Client: The target is an anti-sigma factor antagonist from Alphaproteobacteria: MNLYAESRGGALVVSVNEERLDAAIAIRFKERMREVTSQPGGRVVLDMSQVEFLDSSGLGAVVAVMKSLTPDRRLELAGLTANVERVFRLTRMDSVFVMHENVEAALRAGLRHVG

The starting design is a 76-residue minibinder: SKPKLDVDKVDFNDPEAVDKLVASGKYDNREILEEALKVAKEQGDSEPLRRQLQAMVFNGVDLPLVNEGIRYLESQ

Predicted starting complex, target first:
């Protein structure tokens, strides 16, 4: 499963290069996230702008990654598409994550106090 | 192996009670979901259902049941 990780503006930006984050790849997603975040560092920005579909297994995987990074590294989300954002809202998971319109907004927030 | 849920002793209209119930891990989440769905259908209040789904997702338990709850909420 396709993840691309790059250090930018004091954060690790991880781009999910998959159209679907679902039961078929949820375990692989968690494994890949553990691999790309294996080095210590600052906050992690998960760019989900290419993800058009999310089911409960994919959502659970994102939560599991967040829990595995806490408290050492904060996981923040960026670029959620309408369908994906709706899944977060319906399950109240939007109250658990910091979500940004896009990666650039997330990086700007990191340079200023996050309000 | 889990004890049966006594629905008369839990206020399914109280989201904190539902959160506590799911977080305990003591009861079958399908029973909790069915009661939360009943409250949503009968009273038009989906907050107990949404809190149960949040708790199940956060604890990584019974994720296929979460999909059932999501589909119900999408139909509203």
């Amino acid at each position: 499963m396709n993840l691309y990780a790059e250090s930018r503006g004091g954060a690790l930006v991880v781009s999910v290069n998959e159209e679907r984050l679902d039961a078929a790849i949820a375990i692989r997603f968690k494994e890949r996230m553990r691999e790309v975040t294996s080095q210590p560092g600052g906050r992690v920005v998960l760019d989900m702008s290419q993800v058009e579909f999310l089911d409960s297994s994919g959502l659970g995987a994102v939560v599991a990654v967040m829990k595995s990074l806490t408290p050492d590294r904060r996981l923040e989300l960026a670029g959620l598409t309408a369908n994906v954002e709706r899944v977060f809202r319906l399950t109240r998971m939007d109250s658990v994550f910091v979500m940004h319109e896009n990666v650039e907004a997330a990086l700007r927030a990191g340079l200023r106090h996050v309000g | 192996s889990k004890p049966k849920l006594d629905v008369d002793k839990v206020d399914f209209n109280d989201p904190e009670a539902v959160d506590k119930l799911v977080a305990s891990g003591k009861y079958d989440n399908r029973e909790i979901l069915e009661e939360a769905l009943k409250v949503a259908k009968e009273q038009g209040d989906s907050e107990p259902l949404r809190r149960q789904l949040q708790a199940m997702v956060f604890n990584g338990v019974d994720l296929p049941l979460v999909n059932e709850g999501i589909r119900y909420l999408e139909s509203q």

How does it sit?

Consultant: Every structure here is predicted, and every binding verdict is computed from those structures rather than measured. On binder helix 3, Glu47, Arg50, Arg51 and Gln54 surround target Arg92. Leu53 rests on target Thr91, Val57 on target Leu59 and Met93, and Phe58 on target Lys67. On helix 4, Leu63, Val66 and Asn67 gather around target Ser56, while Ile70, Leu73 and Glu74 cover target Thr91, Leu90 and Arg86.

Client: With that as the reference, what do p.Arg50Pro and p.Leu63Phe do to binding?

Consultant: They reduce predicted binding. Phe63 adds packing against target Ser56, Ser57 and Gly60, but Pro50 loses the hydrogen bond to the target's Arg89 backbone. Proline may also strain helix 3.

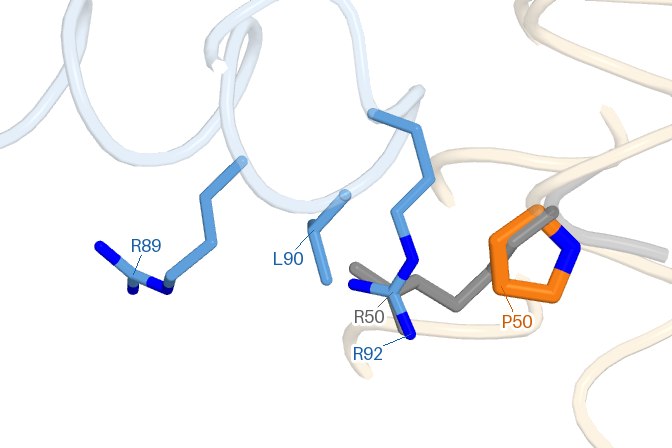
The p.Arg50Pro swap beside target Arg89 and Arg92, with the old side chain gray, the new one orange and target residues blue. Only one of the repeated predictions is pictured each time, with dashes for its possible hydrogen bonds; some don't hold up in repeat predictions, and the text doesn't count them.

Client: Do p.Gln54Phe and p.Glu74Asp leave affinity intact?

Consultant: Yes, predicted affinity is about the same. Phe54 trades hydrogen bonds with target Arg92 and Ser95 for contact with target Val96, and Asp74 forms a salt bridge with target Arg86. Gains may offset losses, which include Arg50's backbone bond to the target.

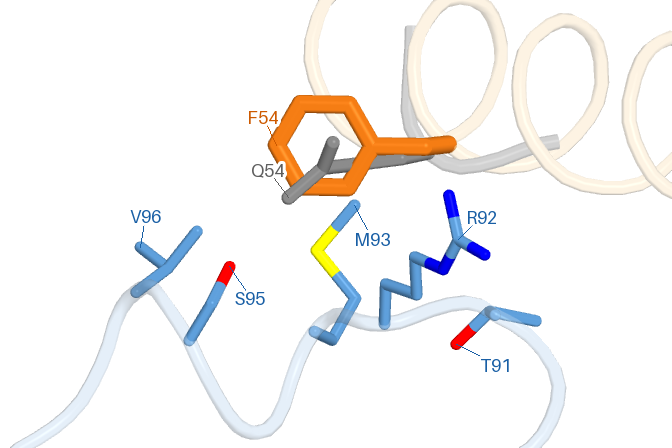
The p.Gln54Phe swap near target Arg92, Met93, Ser95 and Val96.

Client: Where does a candidate with p.Leu53Lys and p.Asn67Gln stand?

Consultant: Far behind the reference in the predictions, with no reliable pose to read contacts from. One possibility is that lysine buries a charge where Leu53 meets target Thr91.

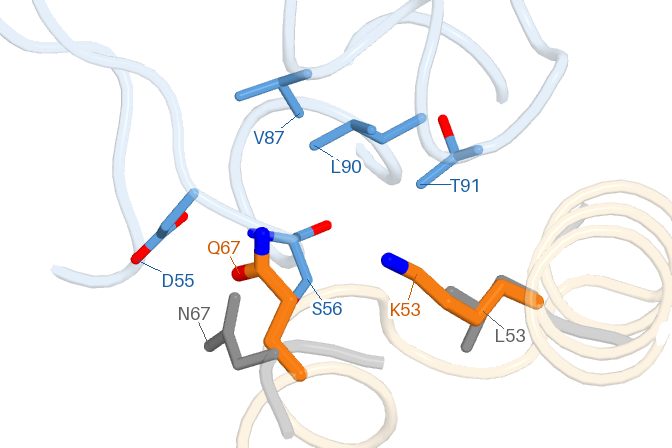
The p.Leu53Lys and p.Asn67Gln swaps, laid onto the earlier pose near target Ser56 and Thr91.

Client: Does p.Asn67Gln with p.Leu73Val strengthen the hold?

Consultant: No, modelled binding stays roughly where it is. Gln67 keeps the bond to the target's Ser56 backbone, and Val73 still reaches target Leu90. That tolerance points to Lys53 as the previous candidate's problem.

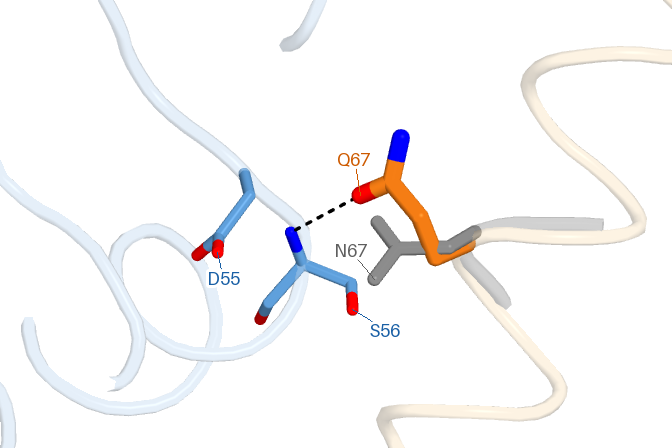
The p.Asn67Gln swap beside target Asp55 and Ser56.

Client: Does p.Val57Phe with p.Leu73Val cost anything?

Consultant: Yes, a great deal of predicted binding, and the pose becomes uncertain. Since Val73 is tolerated in the previous pair, I suspect the ring cannot fit where Val57 meets target Leu59 and Met93.

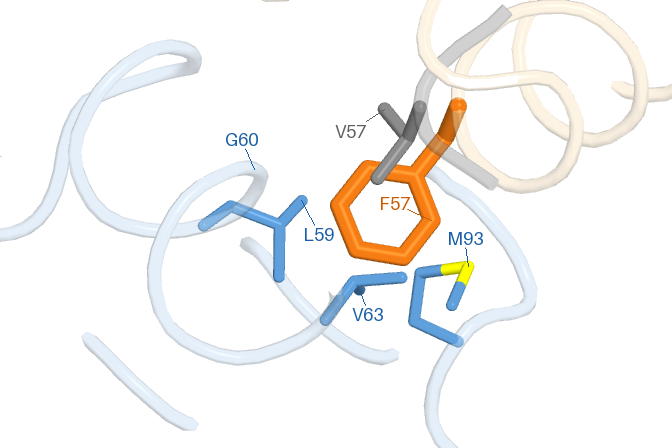
The p.Val57Phe swap, laid onto the earlier pose near target Leu59, Val63 and Met93.

Client: Is binding worse or better with p.Phe58Asp and p.Leu63Thr?

Consultant: Far worse, as computed, despite a salt bridge from Asp58 to target Lys67. Phenylalanine's packing there disappears, as does Arg50's bond to target Arg89, while Thr63 touches target Ser56 and Ser57. Both swaps remove hydrophobic surface, which a charge pair may not repay.

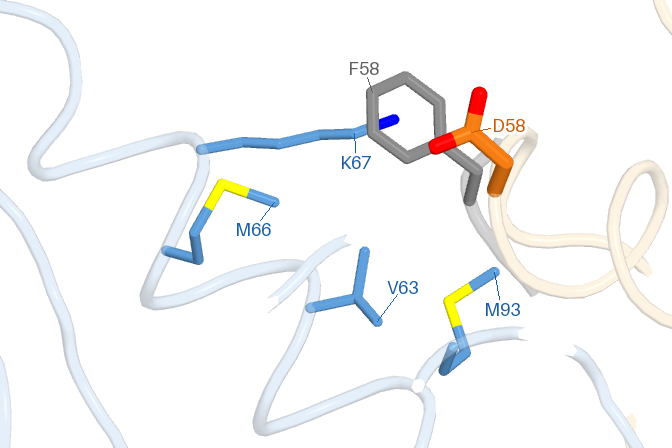
The p.Phe58Asp swap near target Val63, Lys67 and Met93.

Client: Summarise the effect of p.Phe58Leu with p.Asn67Asp.

Consultant: Predicted binding is enhanced, and this becomes the reference. Leu58 keeps the backbone hydrogen bond with target Lys67 but now nestles against target Met93 and Val96, good partners for an aliphatic chain. Asp67 retains asparagine's contacts with target Ser56. The new packing suggests leucine helps, though neither swap is isolated.

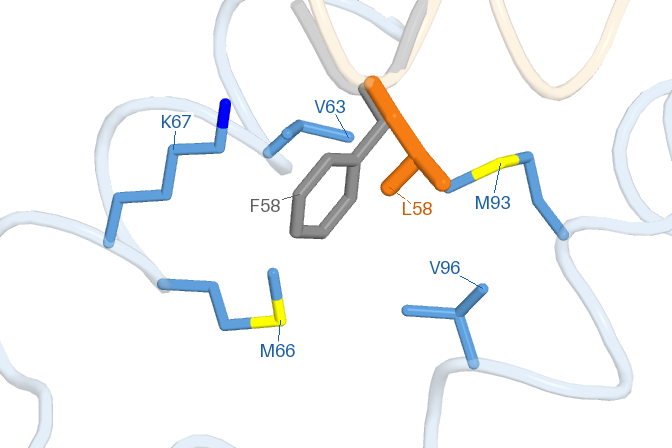
The p.Phe58Leu swap among target Lys67, Met93 and Val96.

Client: Does affinity survive p.Arg50Lys and p.Leu53Ile intact?

Consultant: No, predicted affinity drops. Lys50 gives up the bond to target Arg89 and leans on target Leu90. Ile53 still meets target Thr91, but Leu63 loses its hold on target Ser56, perhaps reflecting a shifted fit.

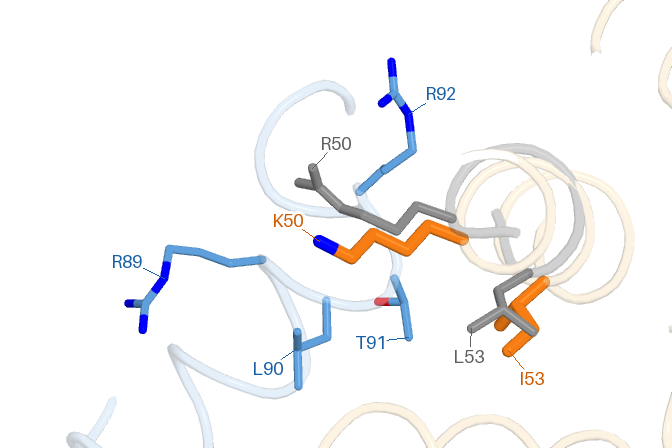
The p.Arg50Lys and p.Leu53Ile swaps along target Arg89 to Arg92.

Client: Where do p.Glu47Gln and p.Leu63Tyr put us?

Consultant: About level with the reference in predicted binding. Gln47 replaces the salt bridge to target Arg92 with a hydrogen bond, and Tyr63 extends over target Ser57 and Gly60. There seems to be room for a ring here.

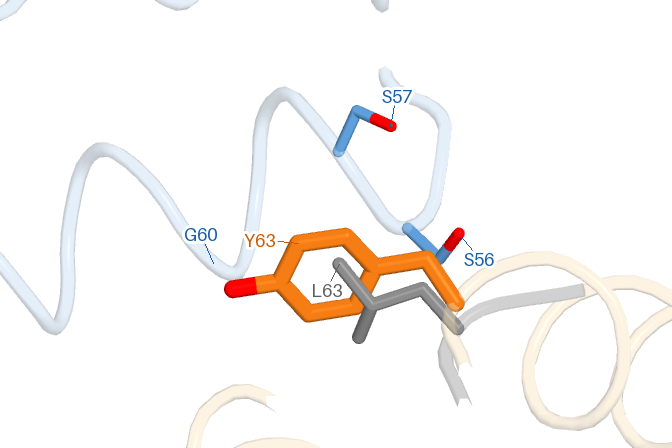
The p.Leu63Tyr swap beside target Ser56, Ser57 and Gly60.

Client: Do p.Arg50Ile and p.Gln54Ser tighten the grip?

Consultant: No, binding is expected to be much weaker. Ile50 loses the bond to target Arg89. Ser54 bonds to the target's Thr91 backbone, apparently too short for glutamine's partners, target Arg92 and Ser95. Leu53 also loses its packing against target Thr91.

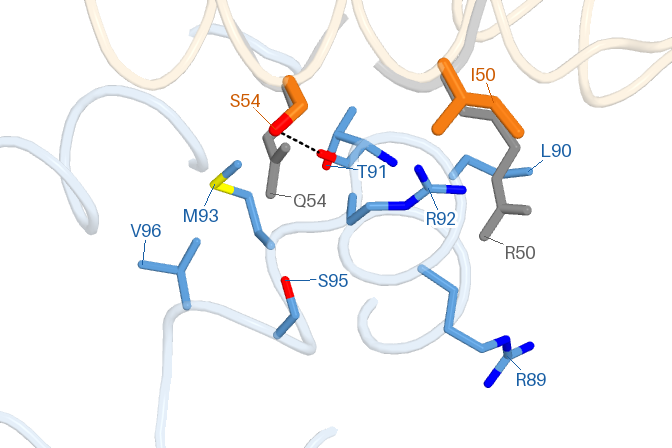
The p.Arg50Ile and p.Gln54Ser swaps near target Arg89, Thr91, Arg92 and Ser95.

Client: Is there a price for p.Asp19Leu and p.Ser75Ala?

Consultant: No, predicted binding improves, and both join the reference. Neither position, on helices 1 and 4 respectively, steadily touches the target before or after, so contacts don't explain it. Both new residues favor helices, which might steady the binder.

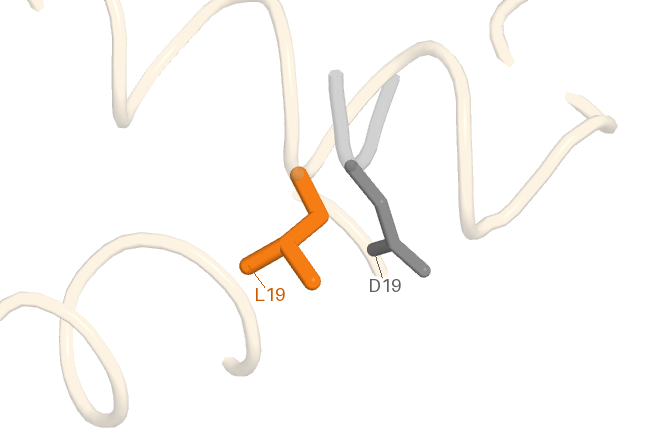
The p.Asp19Leu swap, with the old binder laid onto the new pose and no target residue close enough to draw.

Client: Worse or better with p.Leu53Tyr and p.Asn59Ala?

Consultant: Far worse in the predictions. Ala59 loses only a glancing contact with target Lys67. Tyr53 still lies against target Thr91, but Arg50's bond to target Arg89 goes, so the bulky ring may disturb the local fit.

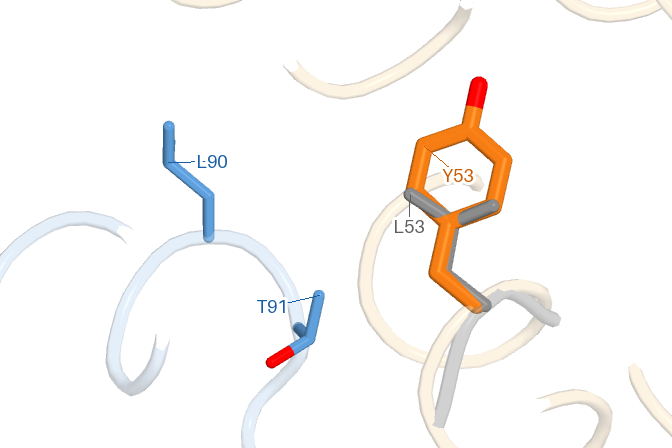
The p.Leu53Tyr swap beside target Leu90 and Thr91.

Client: What is the consequence of p.Glu47Ile with p.Leu63Val?

Consultant: Sharply reduced predicted binding. Ile47 abandons the salt bridge with target Arg92, while Val63 keeps target Ser56 and adds target Ser57. Valine, like threonine earlier, branches near the backbone and may suit this helical position poorly, but either swap could be responsible.

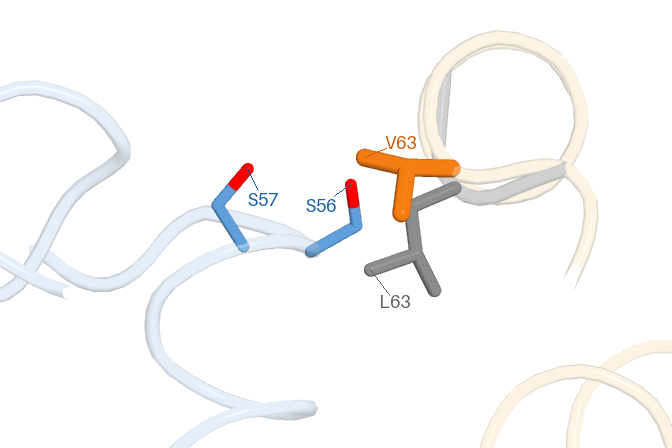
The p.Leu63Val swap beside target Ser56 and Ser57.

Client: Is affinity preserved with p.Val57Phe and p.Asp67Leu?

Consultant: No, computed affinity falls steeply, and no dependable pose emerges. Phe57 is again suspect, and leucine's side chain cannot make Asp67's hydrogen bonds to target Ser56.

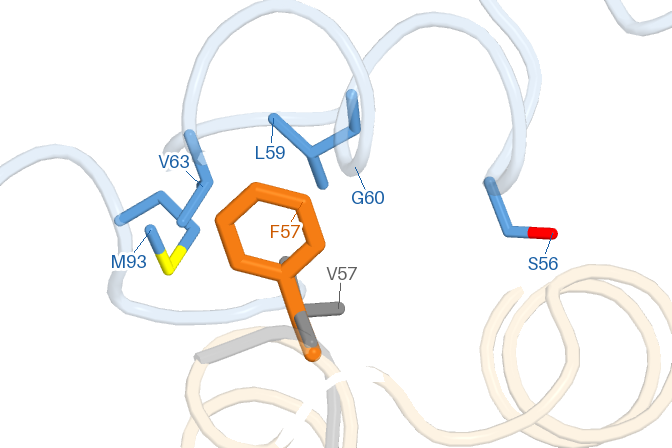
The p.Val57Phe swap, laid onto the earlier pose near target Ser56, Leu59 and Met93.

Client: How does a candidate with p.Glu47Ala and p.Val57Met compare?

Consultant: It is predicted to be roughly level with the reference. Ala47 only grazes target Arg92, so that salt bridge looks dispensable here. Met57 keeps target Leu59 and Met93 and adds target Ser56; a flexible chain may fit where a rigid ring cannot.

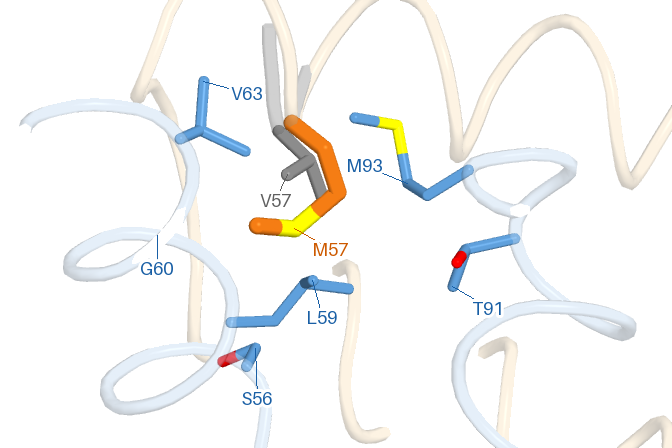
The p.Val57Met swap among target Ser56, Leu59 and Met93.

Client: Do p.Arg50Lys and p.Arg51His strengthen binding?

Consultant: Yes, modelled binding strengthens, making this the reference. Lys50 lies against target Leu90 and Arg92 without the bond to target Arg89, and His51 scarcely reaches target Arg92. Removing two arginines from beside that positive residue plausibly eases repulsion. Lys50's presence here also casts suspicion on Ile53 in their earlier pairing.

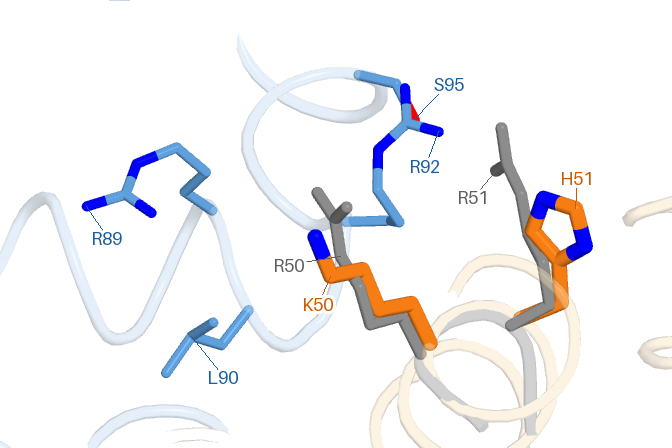
The p.Arg50Lys and p.Arg51His swaps near target Arg89, Leu90 and Arg92.

Client: Do we lose anything with p.Leu53Val and p.Leu73Phe?

Consultant: Yes, the predicted loss is large. Val53 and Phe73 keep their partners, target Thr91 and Leu90, although Lys50 slips off the latter. The contacts explain little; valine may underfill its space, or the ring may crowd its neighbors.

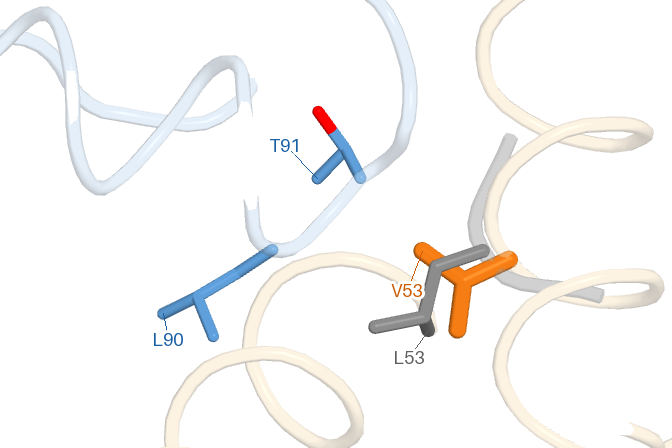
The p.Leu53Val swap beside target Leu90 and Thr91.

Client: Is binding worse or better with p.Asp8Thr and p.Glu74Met?

Consultant: Neither; it is predicted to be essentially unchanged, so the reference stays. Binder position 8 sits in a loop with no steady target contact. Met74 turns faint contacts with target Arg86 and Leu90 into packing and a backbone hydrogen bond, without evident benefit.

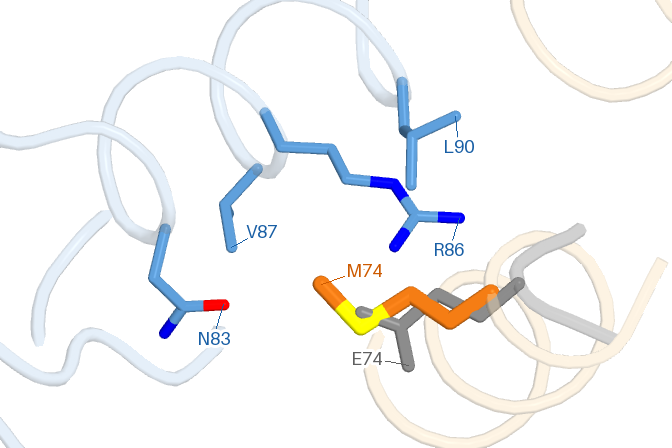
The p.Glu74Met swap near target Arg86 and Leu90.

Client: Which design comes out best overall?

Consultant: The one carrying p.Asp19Leu, p.Arg50Lys, p.Arg51His, p.Phe58Leu, p.Asn67Asp and p.Ser75Ala. It has a confidently modelled interface and is predicted to bind far better than the start: SKPKLDVDKVDFNDPEAVLKLVASGKYDNREILEEALKVAKEQGDSEPLKHQLQAMVLNGVDLPLVDEGIRYLEAQ

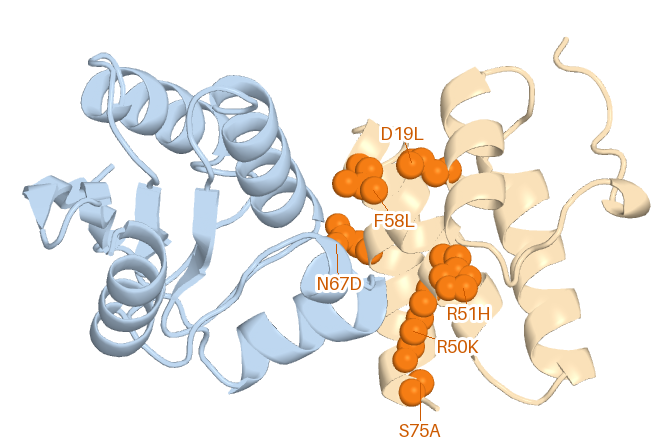
The whole final complex, with the target pale blue, the binder pale orange and side chains that differ from the start as orange spheres.

Client: What does this target want from a binder?

Consultant: The predictions favor well-fitted aliphatic side chains at the center: Leu53 and Ile70 on target Thr91, valine or methionine at 57 against target Leu59 and Met93, and Leu58 against target Met93 and Val96. Leu73 covers target Leu90, with valine tolerated.

Around that center, they favor a hydrogen-bonding residue at binder position 67 for target Ser56, a side chain at 54 long enough to reach target Arg92, and less positive charge beside that arginine, as with Lys50 and His51 together. Binder positions 47 and 74 allow some variety.

They argue against replacing Leu53, and against phenylalanine at 57, aspartate at 58, proline at 50, and valine or threonine at 63. Because the swaps come in pairs, each of these preferences remains an inference.